# Side-chain swaps in a nanobody against an archaeal peroxiredoxin

A helical tyrosine marks this site on an archaeal peroxiredoxin, offering both an aromatic ring and a hydroxyl. A lysine and an aspartate share its helix, and a largely nonpolar helix and a loop complete the surface.

Target sequence: MQGGARREEGDDKAQRGEEGKEEGQEVHIVLVSKEASRAYPAFVLALGSVAMGAKCKVYCTMDALEIVKKGGASKITLAGAPSLEKYLKDAIAAGVKVTACGPSKEMLIQMGIRKDTLEEGVEFEDVIGFLNEALPAAKKGGMIVFL

The binder is a 126-residue nanobody, starting from: QVQLVESGGGLVQAGGSLRLSCAASGRPGLFLVMGWYRQAPGKQRELVAAIVVGATPEYGDFVKGRFTISRGNAKNTVYLQMNSLSVEDTAVYYCAASNNLRAPFMPARPELWDYWGQGTQVTVSS

This is the structural model for those sequences.
């Protein structure tokens, strides 16, 4: 429904067919930096989003690919903080989908790149695959956040 | 206005246990992080435990194995189970909460915690 629900409603309003906007939120975080001041907030926001009932993905690209390579997150630290690896693993365990920008699985095999290059629970996703999910989510009011 | 109310403090013999509780009111949403600090006379406040929503807990180095923080089923409620207490654990224990985005990864920085309880005294006798 294109709109339709845009106005009122009232209707309680919510569980009843109002216009259909009581779906869970979707949050897509594009993480491009490996700087701790960006990476730590990305995973904390992801954890908070899931705790509030949203579906959340962290899509790592550019320098942030270093975070999701095996062993990479443990090298990113802040003084007095847990390592970023803790928050990456906590996010995955909490249901945050974490993906790394890269070619399809078939192309990776052809190129000789092994899946164990990434941290456990992280999968490759190309940019079109990401957009195929993110664009419909944004149309329904989801969030896309770049860090 | 947010209020954090601690309970469960008191006097306990060394080797004993206490369970502290904290309930937050005055805010309809979740806090991003809740936790416990303590302060003994003449010392600075120090982190005891922190729990970010959805994440595993963090503990101060002195705590390992003896204390456990958990979230309750009630919204914005946390507990601290303290076992194997010693006289060095005597302090005022404060519940704290924050929605500051830096607090989860710098939980040992008291200035990043937005709200504080009044504190509850824990006294461990030898």
């Amino acid at each position: 429904m294109q709109g339709g629900a845009r106005r009122e409603e009232g209707d309680d309003k919510a569980q009843r067919g109002e216009e259909g906007k009581e779906e869970g939120q979707e949050v897509h975080i594009v993480l491009v930096s490996k700087e701790a001041s960006r990476a730590y907030p990305a995973f904390v926001l992801a954890l908070g989003s899931v705790a509030m009932g949203a579906k959340c993905k962290v899509y790592c690209t550019m320098d942030a690919l270093e975070i999701v390579k095996k062993g990479g997150a443990s090298k990113i630290t802040l003084a007095g903080a847990p390592s970023l690896e803790k928050y990456l693993k906590d996010a995955i365990a909490a249901g945050v989908k974490v993906t790394a920008c890269g070619p399809s699985k078939e192309m990776l095999i052809q190129m000789g790149i092994r899946k164990d290059t990434l941290e456990e629970g992280v999968e490759f996703e190309d940019v079109i695959g990401f957009l195929n999910e993110a664009l419909p989510a944004a149309k329904k009011g989801g969030m896309i956040v770049f860090l | 206005q947010v209020q954090l109310v601690e309970s469960g403090g008191g006097l306990v013999q060394a080797g004993g246990s206490l369970r502290l509780s904290c309930a937050a009111s005055g805010r309809p949403g979740l806090f991003l992080v809740m936790g416990w600090y303590r302060q003994a006379p003449g010392k600075q406040r120090e982190l005891v435990a922190a729990i970010v929503v959805g994440a595993t807990p963090e503990y101060g180095d002195f705590v390992k194995g003896r204390f456990t923080i958990s979230r309750g089923n009630a919204k914005n409620t946390v507990y601290l189970q303290m076992n194997s207490l010693s006289v060095e654990d005597t302090a005022v224990y404060y519940c704290a909460a924050s929605n500051n985005l830096r607090a989860p990864f710098m939980p040992a920085r008291p200035e990043l915690w937005d709200y504080w309880g009044q504190g509850t005294q824990v006294t461990v006798s030898s």

All structures and binding outcomes here are computed, and none has been tested at the bench. Numbering is sequential along each chain, not by an antibody scheme.

Initially, the binder's CDR1 lies against target Val44 and Ala51, CDR2 meets Lys86 and Asp90, and CDR3 reaches Tyr40, Leu78 and that helical tyrosine, Tyr87. Each trial modifies the reference, meaning the best design so far.

## 1. Glu58 to Phe

With Glu58 to Phe in CDR2, the binder is predicted to bind far more tightly. The glutamate lay against target Pro82 and formed a salt bridge with Lys86. The ring gives up Lys86 and covers Ala81 and Pro82, while binder Val52 gains target Tyr87 and binder Pro107 gains Pro82. Nonpolar packing here seems worth more than the charge pair. This variant becomes the reference.

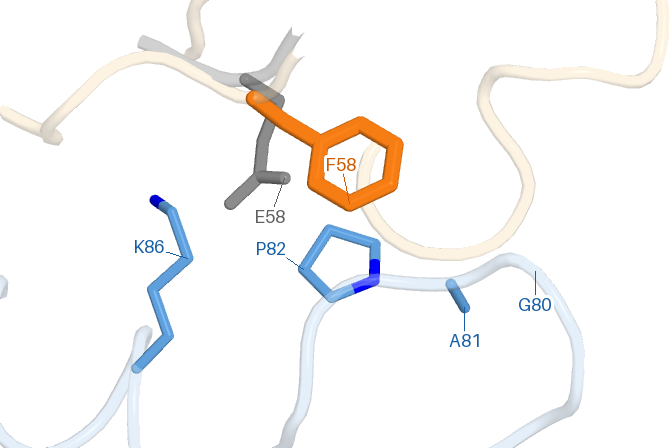
Binder Glu58 (gray) to Phe (orange), with target Gly80, Ala81, Pro82 and Lys86 in blue. Each close-up shows one of several predicted models, with close polar atoms joined by dashes; the discussion ignores those that don't recur across predictions.

## 2. Val53 to Ile, Pro107 to Leu

Carrying Val53 to Ile in CDR2 and Pro107 to Leu in CDR3, the binder is impaired in predicted binding. The positions keep their respective target partners, Ala51 and Pro82, but binder Leu30 loses Ala51. Either larger side chain might be nudging the loops apart. The reference stands.

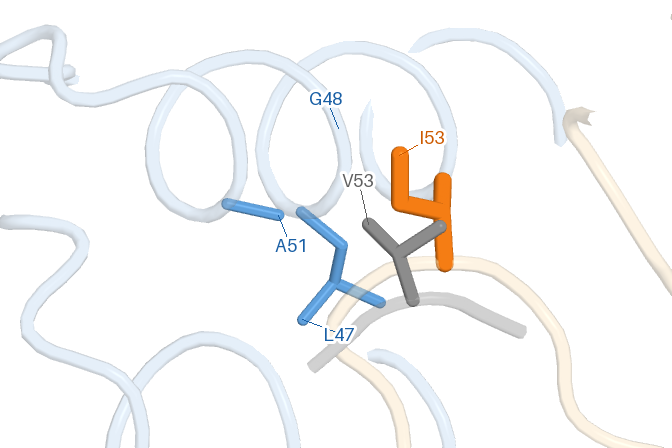
Val53 to Ile, beside target Leu47, Gly48 and Ala51.

## 3. Gly54 to Ile, Thr56 to Lys

Compared with the reference, the binder carrying Gly54 to Ile and Thr56 to Lys in CDR2 shows a large loss of computed affinity. No reliable complex emerges. Thr56 hydrogen-bonded to target Lys86 and Asp90; lysine removes its hydroxyl and brings positive charge near Lys86. That could be costly, though isoleucine may contribute. Neither swap is kept.

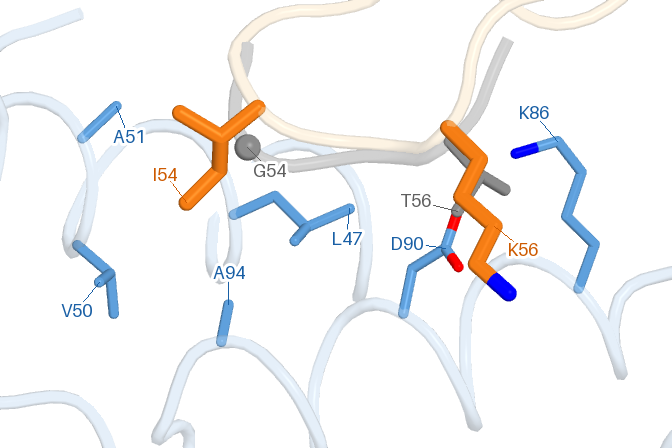
Gly54 to Ile and Thr56 to Lys, with target Leu47, Lys86, Asp90 and Ala94.

## 4. Phe58 to Glu, Arg102 to Leu

In the variant with Phe58 to Glu and Arg102 to Leu, predicted recognition is far poorer, and the binder's placement is uncertain. Removing the ring from target Ala81 and Pro82 reverses trial 1. Arg102, in CDR3, had no stable target partner, but could matter indirectly. Both swaps are dropped.

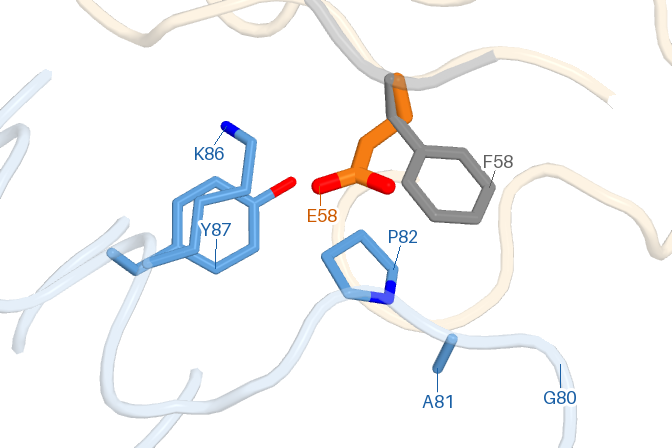
Phe58 to Glu, overlaid on the reference pose near target Ala81, Pro82 and Lys86.

## 5. Pro104 to Ala

What Pro104 to Ala does, basically, is reduce predicted binding. This CDR3 position keeps its backbone hydrogen bond to target Tyr87 but leaves Val44. Binder Leu30, Phe58 and Pro107 also lose target Ala51, Ala81 and Pro82 respectively, suggesting that the rigid proline helps seat the whole interface. Proline stays.

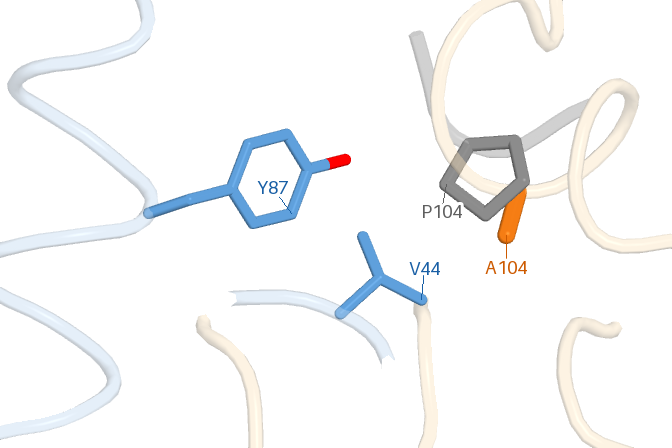
Pro104 to Ala, with target Val44 and Tyr87.

## 6. Leu101 to Phe, Phe105 to Glu

The mutant with Leu101 to Phe and Phe105 to Glu is expected to bind far less avidly, and finds no convincing fit. In CDR3, Leu101 rested on target Pro41, Val44 and Leu45, and Phe105 on Tyr40 and Leu78. Burying a carboxylate there is probably expensive, although the ring at 101 may also fit badly. The reference is unchanged.

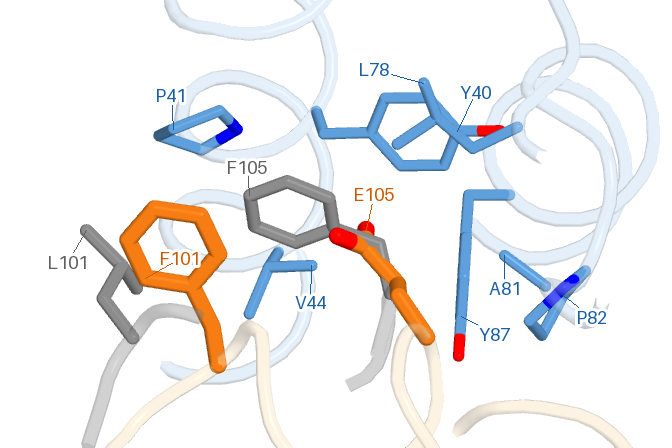
Leu101 to Phe and Phe105 to Glu, overlaid on the reference pose near target Tyr40, Pro41, Val44 and Leu78.

## 7. Val53 to Gln, Gly54 to His

With Val53 to Gln and Gly54 to His, the binder is modelled to bind far less tightly. Val53 touched target Ala51, and Gly54 only grazed Leu47, Asp90 and Ala94. Larger polar groups may suit this mostly nonpolar patch poorly, but there is no dependable structure to inspect. Neither swap goes forward.

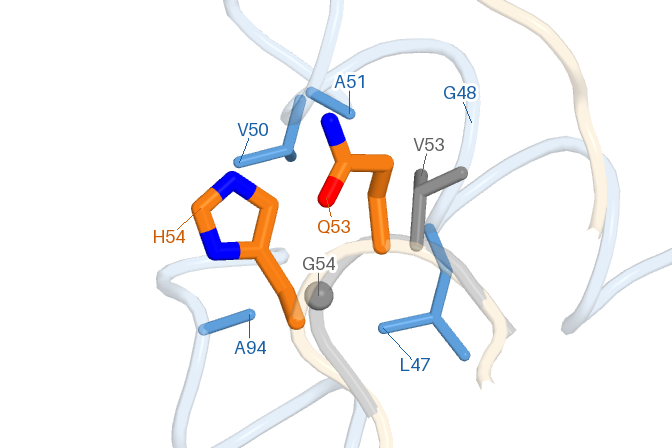
Val53 to Gln and Gly54 to His, facing target Leu47, Val50, Ala51 and Ala94.

## 8. Val33 to Ile, Gly54 to Leu

Carrying Val33 to Ile and Gly54 to Leu, the binder is improved in predicted binding. Leu54 reaches target Val50, Ala51 and Ala94, apparently filling space that glycine left between the helices. Position 33, in CDR1, makes no persistent target contact either way, so leucine is the likelier cause, though it is not tested alone. Both swaps enter the reference.

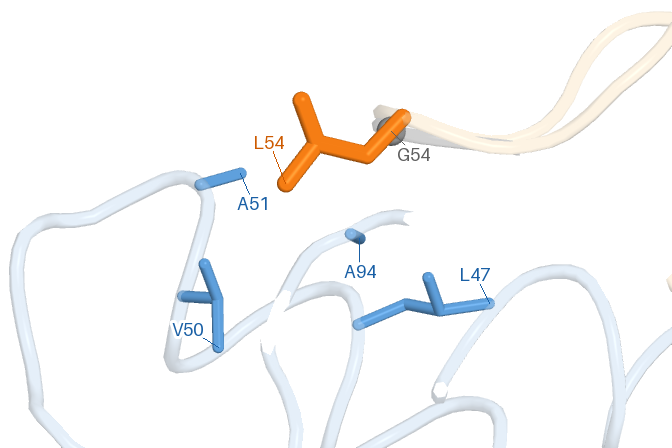
Gly54 to Leu, among target Leu47, Val50, Ala51 and Ala94.

## 9. Leu54 to Val, Phe58 to Leu

Against the reference, the binder carrying Leu54 to Val and Phe58 to Leu shows a loss of predicted affinity. The shorter valine keeps target Ala51 but misses Val50 and Ala94, while Leu58 keeps Pro82 and trades Ala81 for Lys86. Binder Val53 picks up target Leu47, apparently without making up the difference. Both swaps are discarded.

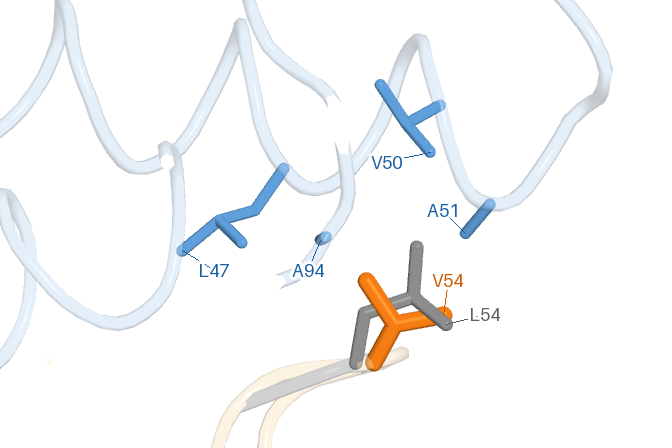
Leu54 to Val, with target Leu47, Val50, Ala51 and Ala94.

## 10. Ala55 to Ile, Thr56 to Gly

In the variant with Ala55 to Ile and Thr56 to Gly, computed recognition is far poorer, with no settled binding mode. Both original CDR2 residues sat against target Asp90. Glycine lacks the hydroxyl that threonine offered Lys86 and Asp90, and isoleucine may crowd the helix; either could be responsible. The reference holds.

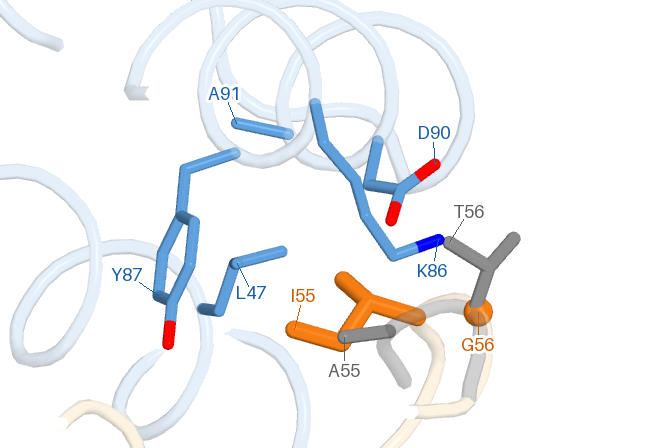
Ala55 to Ile and Thr56 to Gly, beside target Lys86, Tyr87 and Asp90.

## 11. Phe58 to Tyr, Leu101 to Ser

What Phe58 to Tyr and Leu101 to Ser do together is sharply reduce predicted binding. Tyr58 retains target Pro82 but loses Ala81, and the small, polar serine lets go of Pro41, Val44 and Leu45. Uncovering that hydrophobic patch looks the greater cost, though the effects cannot be separated. Neither is retained.

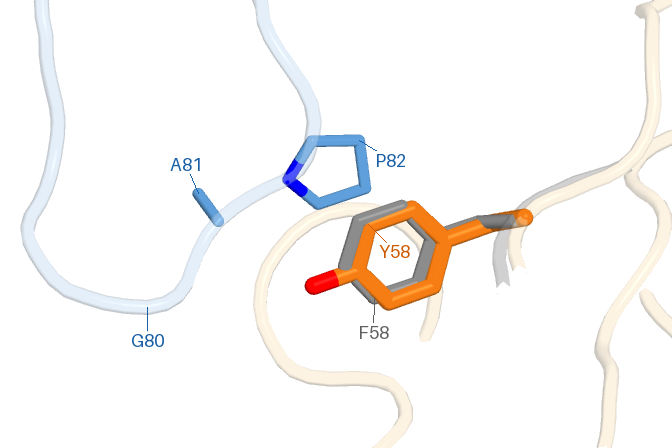
Phe58 to Tyr, against target Gly80, Ala81 and Pro82.

## 12. Leu32 to Met

The Leu32 to Met mutant is expected to bind about as well as the reference. This CDR1 side chain still meets target Val44 and now reaches Gly48. An added contact evidently need not help, perhaps because ordering a flexible methionine has its own cost. Leucine stays.

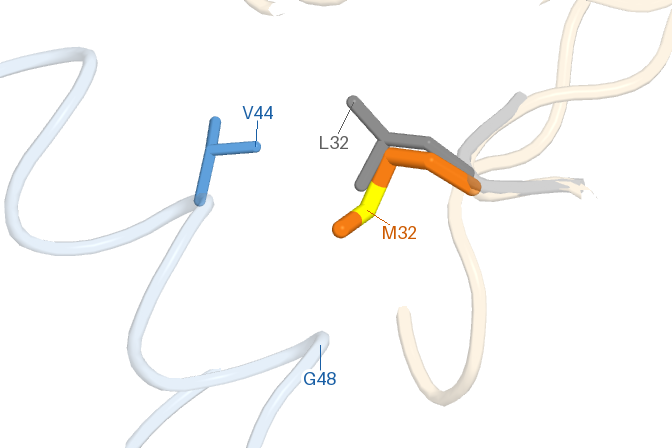
Leu32 to Met, with target Val44 and Gly48.

## 13. Leu32 to Met, Leu101 to Trp

With Leu32 to Met and Leu101 to Trp, the binder is predicted to bind less tightly. Met32 repeats its contacts and was neutral alone, which points to the tryptophan. It touches target Pro41 and Leu45 but loses Val44, so a broad ring may follow this helix less well than leucine. Both are set aside.

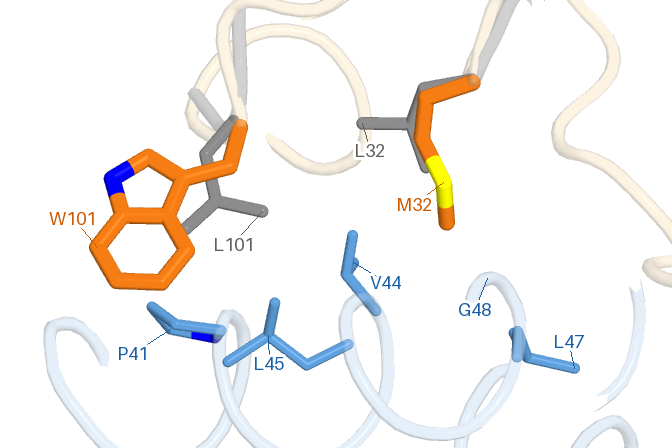
Leu32 to Met and Leu101 to Trp, along target Pro41, Val44, Leu45 and Gly48.

## 14. Pro104 to Val

Carrying Pro104 to Val, the binder is severely impaired in modelled binding. Valine still touches target Val44 but loses both the packing and the backbone hydrogen bond with Tyr87, and binder Leu101 slips off target Pro41. Alanine kept that bond and cost less, albeit in an earlier reference, suggesting that the Tyr87 link matters. Proline remains.

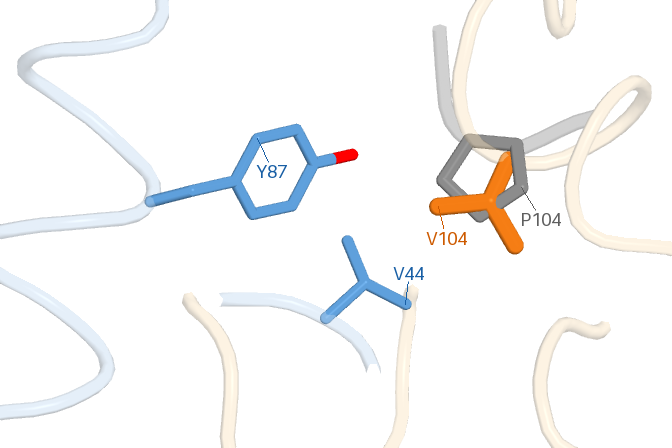
Pro104 to Val, with target Val44 and Tyr87.

## 15. Ala55 to Val

Relative to the reference, the binder carrying Ala55 to Val shows a large loss of predicted affinity and cannot be placed reliably. Alanine's methyl sat against target Asp90, probably with no room for branching. The isoleucine in trial 10 fits that reading. Alanine is kept.

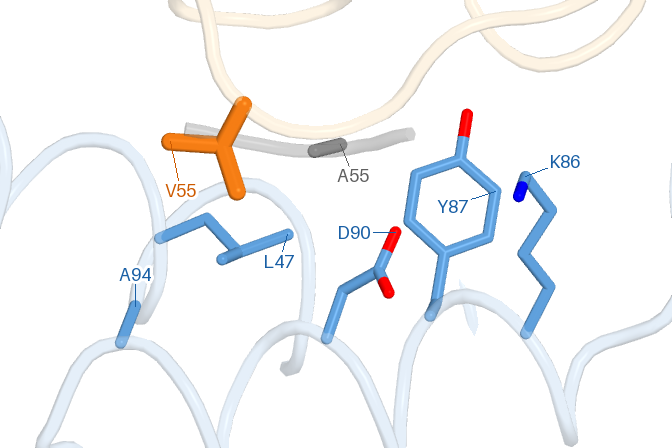
Ala55 to Val, near target Leu47, Tyr87, Asp90 and Ala94.

## 16. Phe58 to Met, Phe105 to Ile

In the variant with Phe58 to Met and Phe105 to Ile, predicted recognition is improved. Met58 holds target Pro82 and exchanges Ala81 for Lys86; Ile105 holds Tyr40 and exchanges Leu78 for Pro41. Binder Met106 takes up Leu78, while binder Leu101 releases Pro41. The nonpolar packing is redistributed, but the contacts do not reveal which swap helps. Both join the reference.

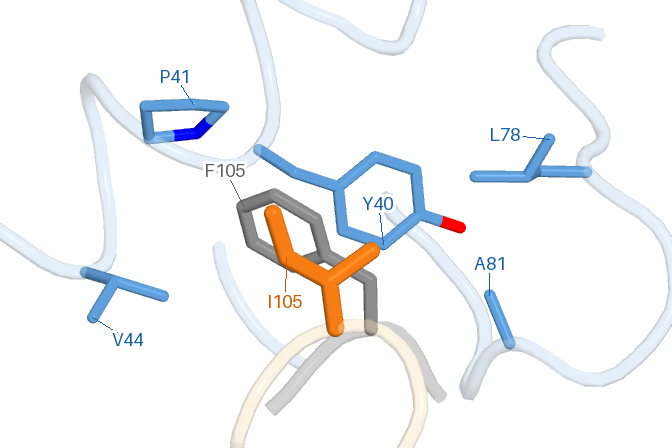
Phe105 to Ile, among target Tyr40, Pro41, Val44 and Leu78.

## What this target wants

The best design overall comes from trial 16: QVQLVESGGGLVQAGGSLRLSCAASGRPGLFLIMGWYRQAPGKQRELVAAIVVLATPMYGDFVKGRFTISRGNAKNTVYLQMNSLSVEDTAVYYCAASNNLRAPIMPARPELWDYWGQGTQVTVSS

It carries Val33 to Ile, Gly54 to Leu, Glu58 to Met and Phe105 to Ile. Its interface is confidently modelled, and its predicted binding is far better than the starting design's.

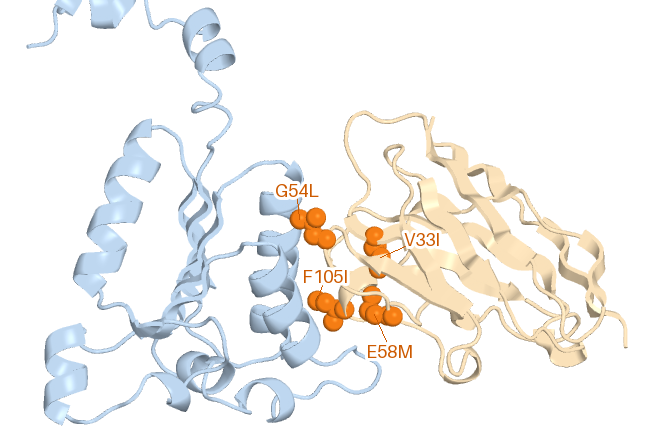
The final complex, with the target pale blue, the binder pale orange and side chains changed from the start as orange spheres.

The predictions favor fitted nonpolar side chains around a compact set of hydrogen bonds. In CDR2, that means leucine at 54 reaching target Val50, Ala51 and Ala94, a small alanine at 55, threonine at 56 bonding to target Lys86 and Asp90, and methionine or phenylalanine at 58 over target Pro82. In CDR3, they favor leucine at 101 on target Val44 and Leu45, proline at 104 presenting its backbone to target Tyr87, and isoleucine or phenylalanine at 105 against target Tyr40. In CDR1, position 32 accepts leucine or methionine.

They disfavor branching at binder position 55, glutamate at 58, tryptophan at 101 and replacing Pro104. On the weaker evidence of paired swaps, they also argue against giving up Thr56 or putting polar side chains at 53, 54, 101 or 105.